User: The target is a DUF302 domain-containing protein from Candidatus Moranbacteria.

Target sequence: METTNYGFSKVVSLPFAEAIAKVKEVLALEGFGQLTEIDVQTKMKEKVGADMEPYVILGMCNPSLAYQALQIETEIGLLLPCNVIVYEKDGIVRIAVQKPSLMSRVVGKEALKPVVDEAEIRMLEAMENIE

Starting nanobody: QVQLQESGGGLVQAGGSLRLSCAASGTISSNNFEGWYRQAPGKERELVASITSYGITYYADSVKGRFTISRDNAKNTVYLQMNSLKPEDTAVYYCAVLDFPSRGSFSYKDYWGQGTQVTVSS

Backbone model:
Amino acid sequence: METTNYGFSKVVSLPFAEAIAKVKEVLALEGFGQLTEIDVQTKMKEKVGADMEPYVILGMCNPSLAYQALQIETEIGLLLPCNVIVYEKDGIVRIAVQKPSLMSRVVGKEALKPVVDEAEIRMLEAMENIE
Amino acid sequence: QVQLQESGGGLVQAGGSLRLSCAASGTISSNNFEGWYRQAPGKERELVASITSYGITYYADSVKGRFTISRDNAKNTVYLQMNSLKPEDTAVYYCAVLDFPSRGSFSYKDYWGQGTQVTVSS
Repeated sequence: METTNYGFSKVVSLPFAEAIAKVKEVLALEGFGQLTEIDVQTKMKEKVGADMEPYVILGMCNPSLAYQALQIETEIGLLLPCNVIVYEKDGIVRIAVQKPSLMSRVVGKEALKPVVDEAEIRMLEAMENIE
Repeated sequence: QVQLQESGGGLVQAGGSLRLSCAASGTISSNNFEGWYRQAPGKERELVASITSYGITYYADSVKGRFTISRDNAKNTVYLQMNSLKPEDTAVYYCAVLDFPSRGSFSYKDYWGQGTQVTVSS
């Protein structure tokens, strides 16, 4: 699992379409629901005329944790939902997830930390169940 | 259907304590948000304390350090322990549950108690 300041990612052994279905499945077991889906490959072809490899953005959110976060900071919705991406590059399929813990640091409210840390723990647990 | 039964309100002198209870009938899912709200005359309803199914609590600044929210899962009951009460805490207190019964969905059901009066005399 690779980590940056804003996300963590892994190579997966599943084909692109199966990786999308798998990540939705494992996140649902941890209480995350899908709010949005953006097929970036198709949008780039349609709107820009550009060819690119498969790339999808999924907006995923745990509703009870998100509701609590919104009660702590109304404008945290600018940073929601937690985006998950699935993409293929040079024949390799990757899944990457946003780090929820960055939200408390960016917003600067300590009360958010327990909420976003719980979300991050559950997203990491889901990612561990993808081969 | 979930029904919420509040109890524990009443009249108390400043500096005193009360414990509010919110007993739920029926089944609440494993993903939920439970909160205590209050509304004083002429004011908007405000969240006072909350607890999620993950056990994470939150308190409004005005009550932090004085109020404690807790849950007894065996009794399907949420409590609000209110210590060091002030006249400014005088309000109708409501318990609420937001239940997210479908995994991976924002579909929810909300349930509200009828409210219980808390009056703190100086």

Reply: Every structure and every effect on binding described here is a computational prediction, not a measurement.

User: Numbering sequentially along each chain, the binder's Arg103, in CDR3, rests against target Leu29. Does Arg103→Lys reduce the binder's affinity for the target?

Reply: No, predicted affinity seems steady. Lysine keeps the positive charge but only grazes target Ala28 and Leu29, which suggests that arginine's contact there contributes little. The starting design remains the parent, the design on which the next mutant is built.

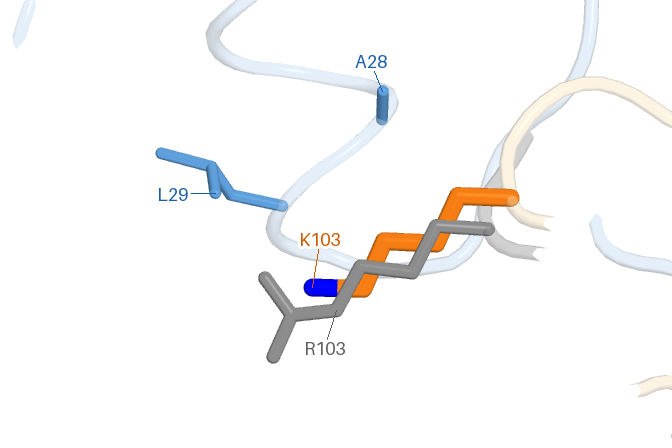
Arg103→Lys beside target Ala28 and Leu29, with the old side chain in gray, the new one in orange and target residues in blue. The close-ups each come from a single predicted structure, whose polar contacts are dashed; the text follows the consensus of the predictions, so the two can differ.

User: The binder's Phe100, also in CDR3, lies against Pro63 and Ser64 at the start of a target helix. Verdict on Phe100→Leu?

Reply: Strongly detrimental, by prediction. The mutant cannot be placed reliably on the target, so its contacts are unknown. Leucine is still hydrophobic but is smaller and has no flat ring, so this spot may need a broad aromatic face. Phe100 stays.

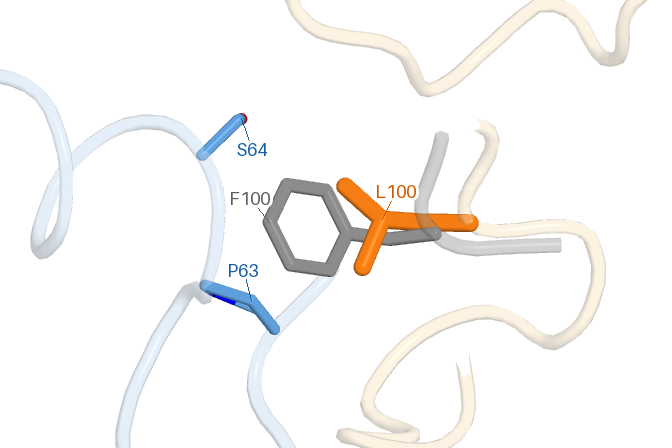
Phe100→Leu with target Pro63 and Ser64.

User: In CDR2, Tyr54 hydrogen-bonds to target Asn62 and fits against that residue, Leu65, Glu118 and Arg122. In what direction, if any, would Tyr54→Phe move binding?

Reply: Sharply downward in the prediction, with no trustworthy bound arrangement. Phenylalanine keeps the ring and lacks only the hydroxyl, so the hydrogen bond to target Asn62 probably matters, as may a polar tip among charged neighbours. The parent is unchanged.

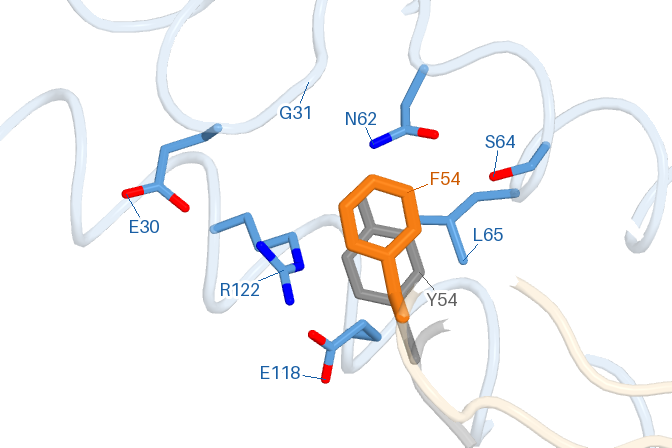
Tyr54→Phe among target residues including Asn62, Leu65, Glu118 and Arg122.

User: Also in CDR2, Thr52 touches target Ser64 and Gln68. The binder's Ile56 contacts target Gln68, Pro114, Val115 and Glu118, and its backbone hydrogen-bonds to Gln68. True or false: with Thr52→Gln and Ile56→Gly together, the binder no longer binds as well as the parent.

Reply: True, it is predicted to bind far less well, and its placement is uncertain. A longer glutamine might crowd the target helix, while glycine removes a side chain and loosens the loop. Either substitution could be responsible, and neither is kept.

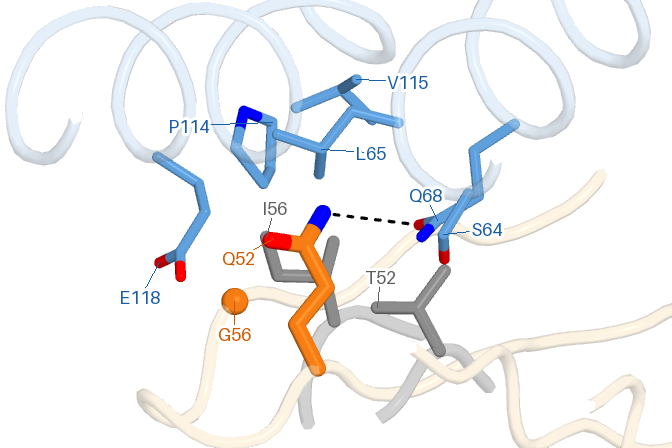
Thr52→Gln and Ile56→Gly near target Ser64, Gln68, Pro114, Val115 and Glu118.

User: Phe33, in CDR1, leans on Tyr67 and Gln68 of the target helix. Does Phe33→Asp reduce affinity?

Reply: Yes, computed affinity seems to fall steeply, and no dependable complex emerges. Aspartate replaces a broad nonpolar ring with a short charged group, which probably covers the helix poorly and is costly to shield from water. The parent keeps Phe33.

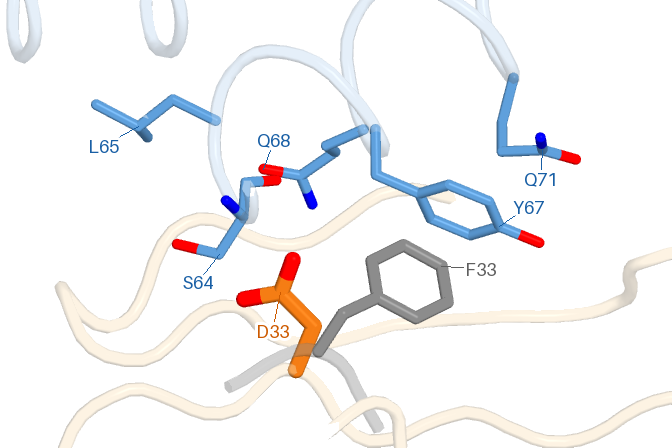
Phe33→Asp, overlaid on the parent's pose, with target Tyr67, Gln68 and Gln71.

User: The binder's Ile56 reaches from target Gln68 to Pro114, Val115 and Glu118, and its Phe100 covers target Pro63 and Ser64. Verdict on Ile56→Pro with Phe100→Tyr?

Reply: Detrimental, by a large predicted margin, and the model settles on no reliable position for the binder. Proline restricts the backbone and removes its amide hydrogen, which could upset the bond to target Gln68. Tyrosine adds a hydroxyl that may fit poorly. The two effects cannot be separated, and both substitutions are dropped.

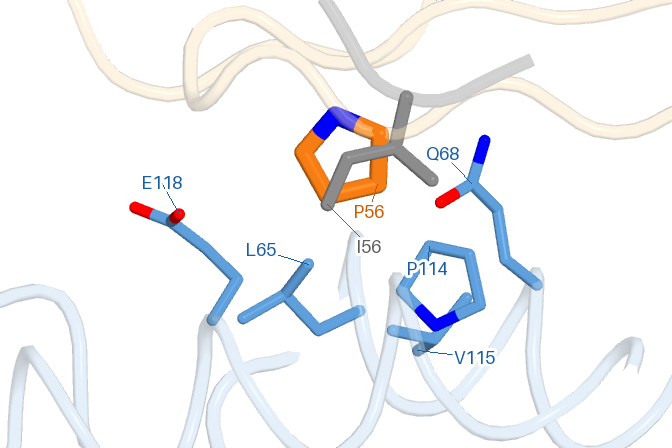
Ile56→Pro with target Gln68, Pro114, Val115 and Glu118.

User: Asn32, in CDR1, only brushes target Ser64. Which way, if any, would Asn32→Tyr move binding?

Reply: Upward, according to the prediction. Tyrosine also just skims Ser64, while the binder's Arg103 gains a contact with target Gly31. The local contacts do not explain the improvement, though an indirect effect on loop shape is possible. This mutant becomes the parent.

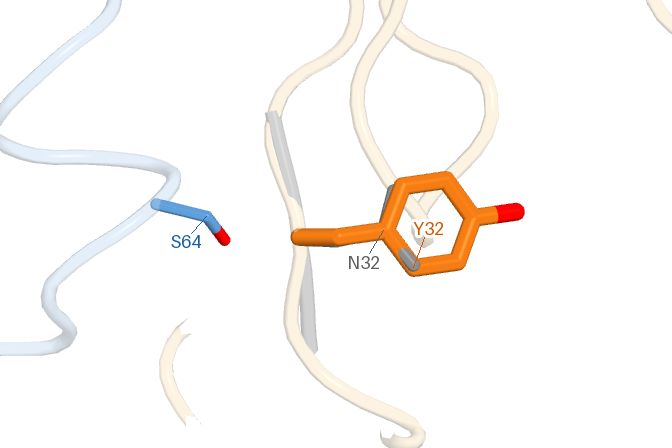
Asn32→Tyr beside target Ser64.

User: In this parent, Phe100 meets target Pro63, Ser64 and Tyr67. True or false: with Phe100→Trp, the binder no longer binds as well as the parent.

Reply: False; it is predicted to bind better now. Tryptophan stays on Pro63 and Ser64, though not on Tyr67. Elsewhere in CDR3, Phe106 gains target Gly33, and Arg103 trades target Ala28 and Gly31 for Leu29. Given the leucine result, a large aromatic face plausibly suits the proline ring and its surroundings. Trp100 is carried forward.

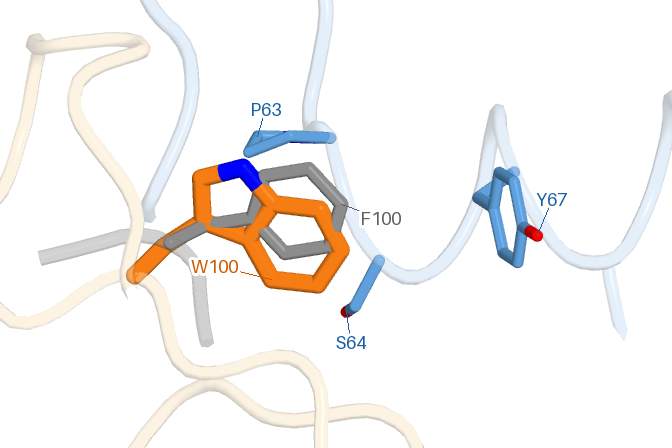
Phe100→Trp with target Pro63, Ser64 and Tyr67.

User: Leu98, in CDR3, sits against target Tyr67. Does Leu98→Val reduce affinity?

Reply: No, modelled affinity seems about the same. Valine still reaches Tyr67, and the binder's Trp100 now touches it too, while the binder's Asn31 loses its hydrogen bond to target Asn62. A smaller hydrophobic side chain appears adequate but offers no clear gain, so Leu98 stays.

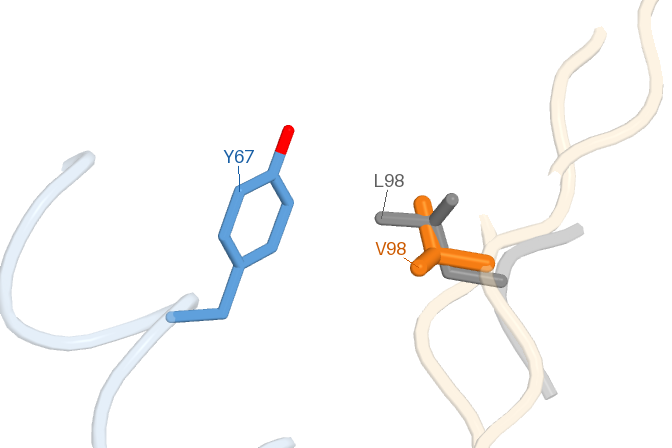
Leu98→Val beside target Tyr67.

User: Tyr58, in CDR2, lies across target Ile72 and Ala111. Verdict on Tyr58→Pro?

Reply: Heavily detrimental in the prediction, leaving no credible pose to inspect. Proline probably cannot cover this hydrophobic patch as a tyrosine ring does, and it may also distort the binder's backbone. The parent stands.

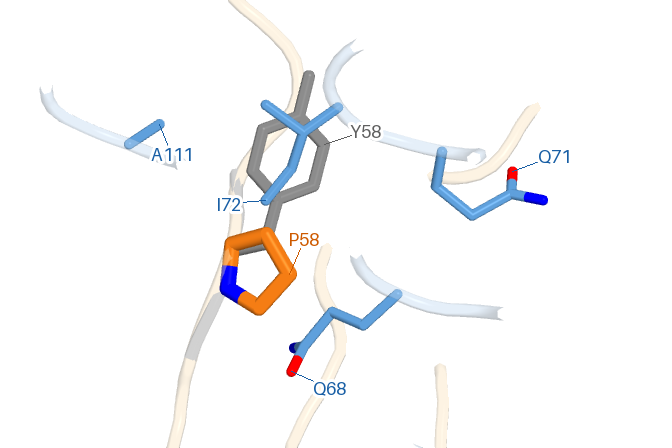
Tyr58→Pro, overlaid on the parent's pose, with target Gln68, Gln71, Ile72 and Ala111.

User: The binder's Ile56 still has its backbone bond to target Gln68 and touches Gln68, Pro114, Val115 and Glu118, while its Arg103 rests on target Leu29. In what direction, if any, would Ile56→Thr with Arg103→Val move binding?

Reply: Upward, and the predicted gain is large. Thr56 keeps the backbone bond and adds a side-chain hydrogen bond to target Gln68, staying against Val115 and Glu118 but leaving Pro114. Val103 settles onto target Gly31, Gly33 and Pro63. The binder's Asn31 gains contact with target Pro63 and a hydrogen bond to the backbone of Ser64, and its Trp100 reaches target Tyr67.

Threonine is branched like isoleucine but offers glutamine a polar partner, and compact valine may suit a surface where glycines allow close approach. Neither is tested alone, so the credit cannot be divided. Both enter the parent.

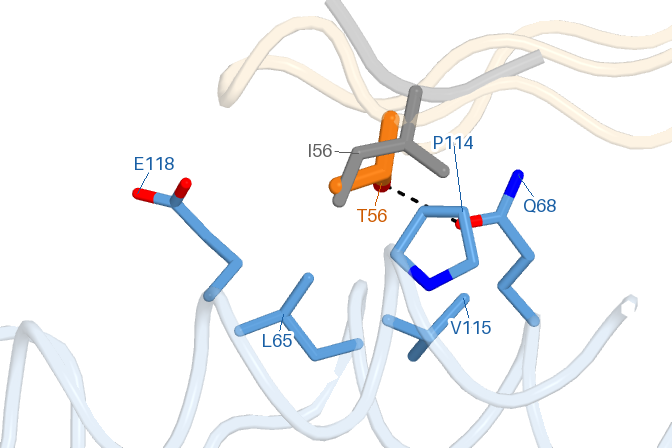
Ile56→Thr with target Gln68, Pro114, Val115 and Glu118.

User: The binder's Tyr54 remains hydrogen-bonded to target Asn62, nestled against it and Leu65, Glu118 and Arg122. True or false: with Tyr54→Asp, the binder no longer binds as well as the parent.

Reply: True, it is expected to bind much less well, and no bound geometry is convincing. Aspartate can accept hydrogen bonds, but it is probably too short to stand in for tyrosine, and target Glu118 may repel it despite the nearby Arg122. Tyr54 stays.

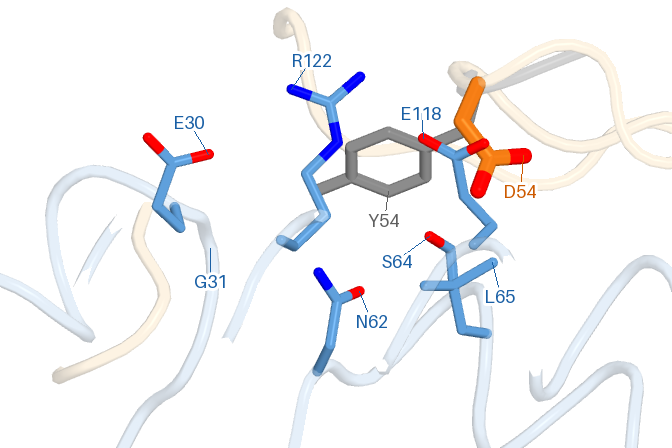
Tyr54→Asp, overlaid on the parent's pose, with target Asn62, Leu65, Glu118 and Arg122.

User: For that same tyrosine, with its bond to target Asn62, does Tyr54→His reduce affinity?

Reply: Yes, predicted affinity seems to decrease. Histidine touches the same neighbours and hydrogen-bonds to target Asn62, Ser64 and Arg122, and the binder's Thr56 picks up target Leu65. However, the binder's Asn31 loses its bond to target Asn62, and its Val103 leaves target Gly33. The smaller ring may fill the site less well, and extra hydrogen bonds need not make up for that. The parent is unchanged.

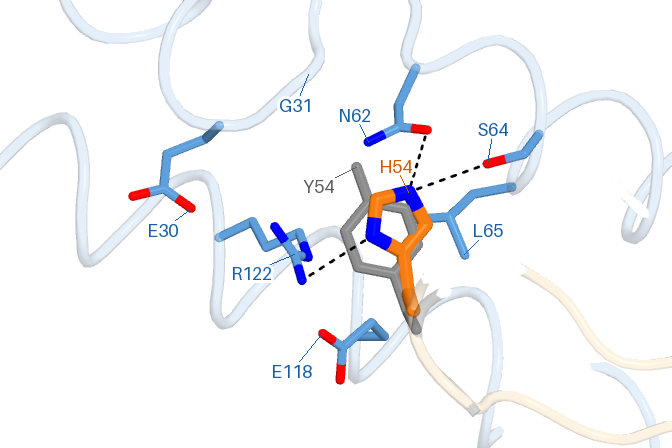
Tyr54→His with target Asn62, Ser64, Leu65, Glu118 and Arg122.

User: Thr57, in CDR2, makes only glancing contact with target Gln68. Verdict on Thr57→Ile?

Reply: Neutral, as predicted binding hardly moves. Isoleucine is just as peripheral to Gln68, so the polarity of this side chain seems to matter little to the interface. Thr57 is retained.

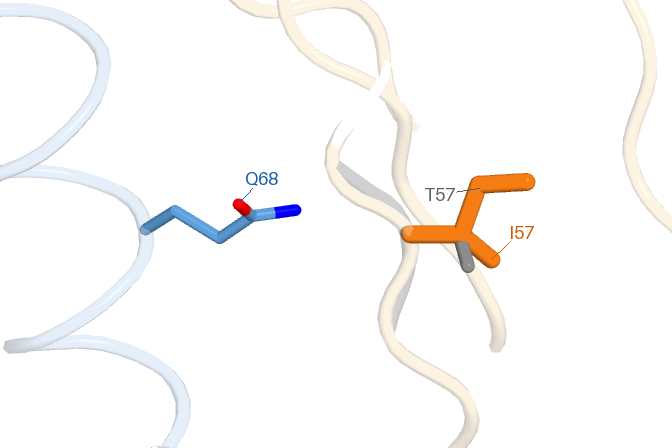
Thr57→Ile beside target Gln68.

User: The binder's Leu98 still contacts target Tyr67, now in a parent carrying Thr56 and Val103. In what direction, if any, would Leu98→Val move binding here?

Reply: No direction; predicted binding stays about where it is. Valine again holds the Tyr67 contact, this time with no contact changes elsewhere. Agreement across two parents suggests that either aliphatic side chain will serve. Leu98 remains.

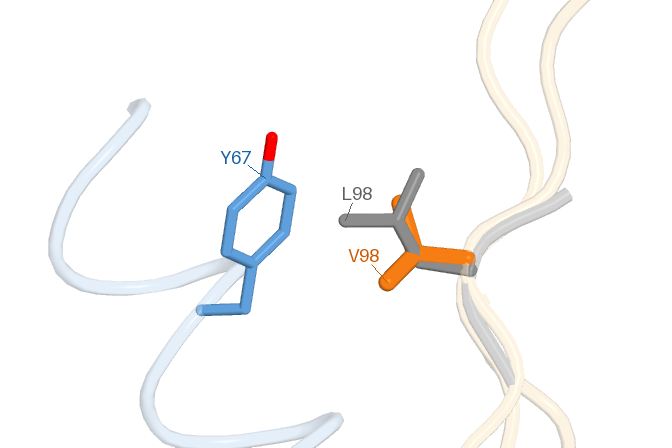
Leu98→Val with target Tyr67.

User: Back to the binder's Thr57, at the fringe of target Gln68. True or false: with Thr57→Pro, the binder no longer binds as well as the parent.

Reply: True, its modelled binding is weaker. Proline scarcely meets Gln68 either, and the binder's Thr56 even gains target Pro114, so the contacts do not account for the loss. Since isoleucine is tolerated, proline's constraint on the backbone is a plausible cause. The substitution is not kept.

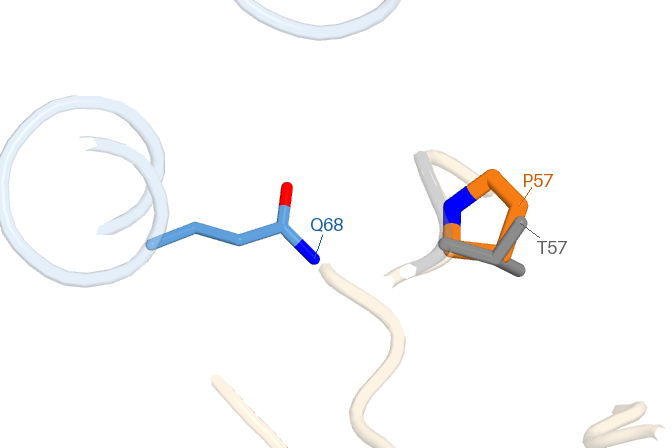
Thr57→Pro beside target Gln68.

User: The binder's Tyr58 still spans target Ile72 and Ala111. Does Tyr58→Gln reduce affinity?

Reply: Yes, computed affinity seems to drop a great deal. Glutamine touches target Gln68 and Ile72 but misses Ala111. The binder's Asn31 also loses target Pro63 and its bond to the Ser64 backbone, and its Val103 loses target Gly33. Together with the proline result, this suggests that the aromatic ring helps seat the whole binder. Tyr58 stays.

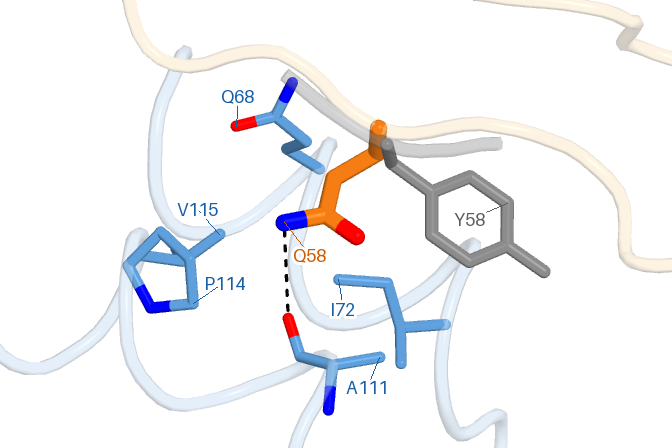
Tyr58→Gln with target Gln68, Ile72 and Ala111.

User: Which design comes out best overall?

Reply: The parent carrying Asn32→Tyr, Ile56→Thr, Phe100→Trp and Arg103→Val. It is predicted to bind far better than the starting nanobody, and its interface is modelled with confidence.

Final sequence: QVQLQESGGGLVQAGGSLRLSCAASGTISSNYFEGWYRQAPGKERELVASITSYGTTYYADSVKGRFTISRDNAKNTVYLQMNSLKPEDTAVYYCAVLDWPSVGSFSYKDYWGQGTQVTVSS

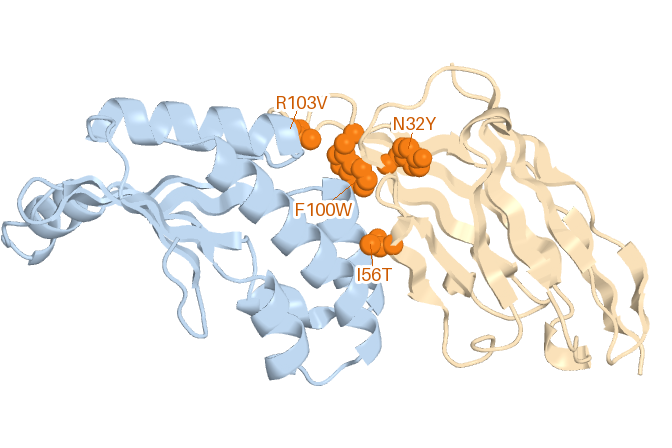
The whole final complex, with the target in pale blue, the binder in pale orange and the side chains that differ from the start as orange spheres.

User: What does this target want from a binder?

Reply: The predictions favor aromatic side chains around the target helix running from Pro63 to Ile72. On the binder, that means Trp100 over target Pro63, Ser64 and Tyr67, Phe33 against target Tyr67, Gln68 and Gln71, and Tyr58 across target Ile72 and Ala111. Binder position 54 favors tyrosine, apparently for both its ring and its hydrogen bond to target Asn62.

They also favor, as a pair, a small polar Thr56 bonding to target Gln68 and a compact Val103 on target Gly31, Gly33 and Pro63. The binder's Tyr32 helps for reasons that remain unclear. Its Asn31 and Ser50 supply modelled hydrogen bonds, and its Leu47 and Phe106 add packing, though no mutant tests them. There is some freedom at binder position 98, which takes leucine or valine, and at 57, which takes threonine or isoleucine.

The predictions argue against giving up the binder's aromatic rings at 33, 58 or 100, replacing Tyr54 even with phenylalanine or histidine, and putting proline at 57 or 58. Glycine and proline at 56 are also suspect, although each appears only alongside another substitution.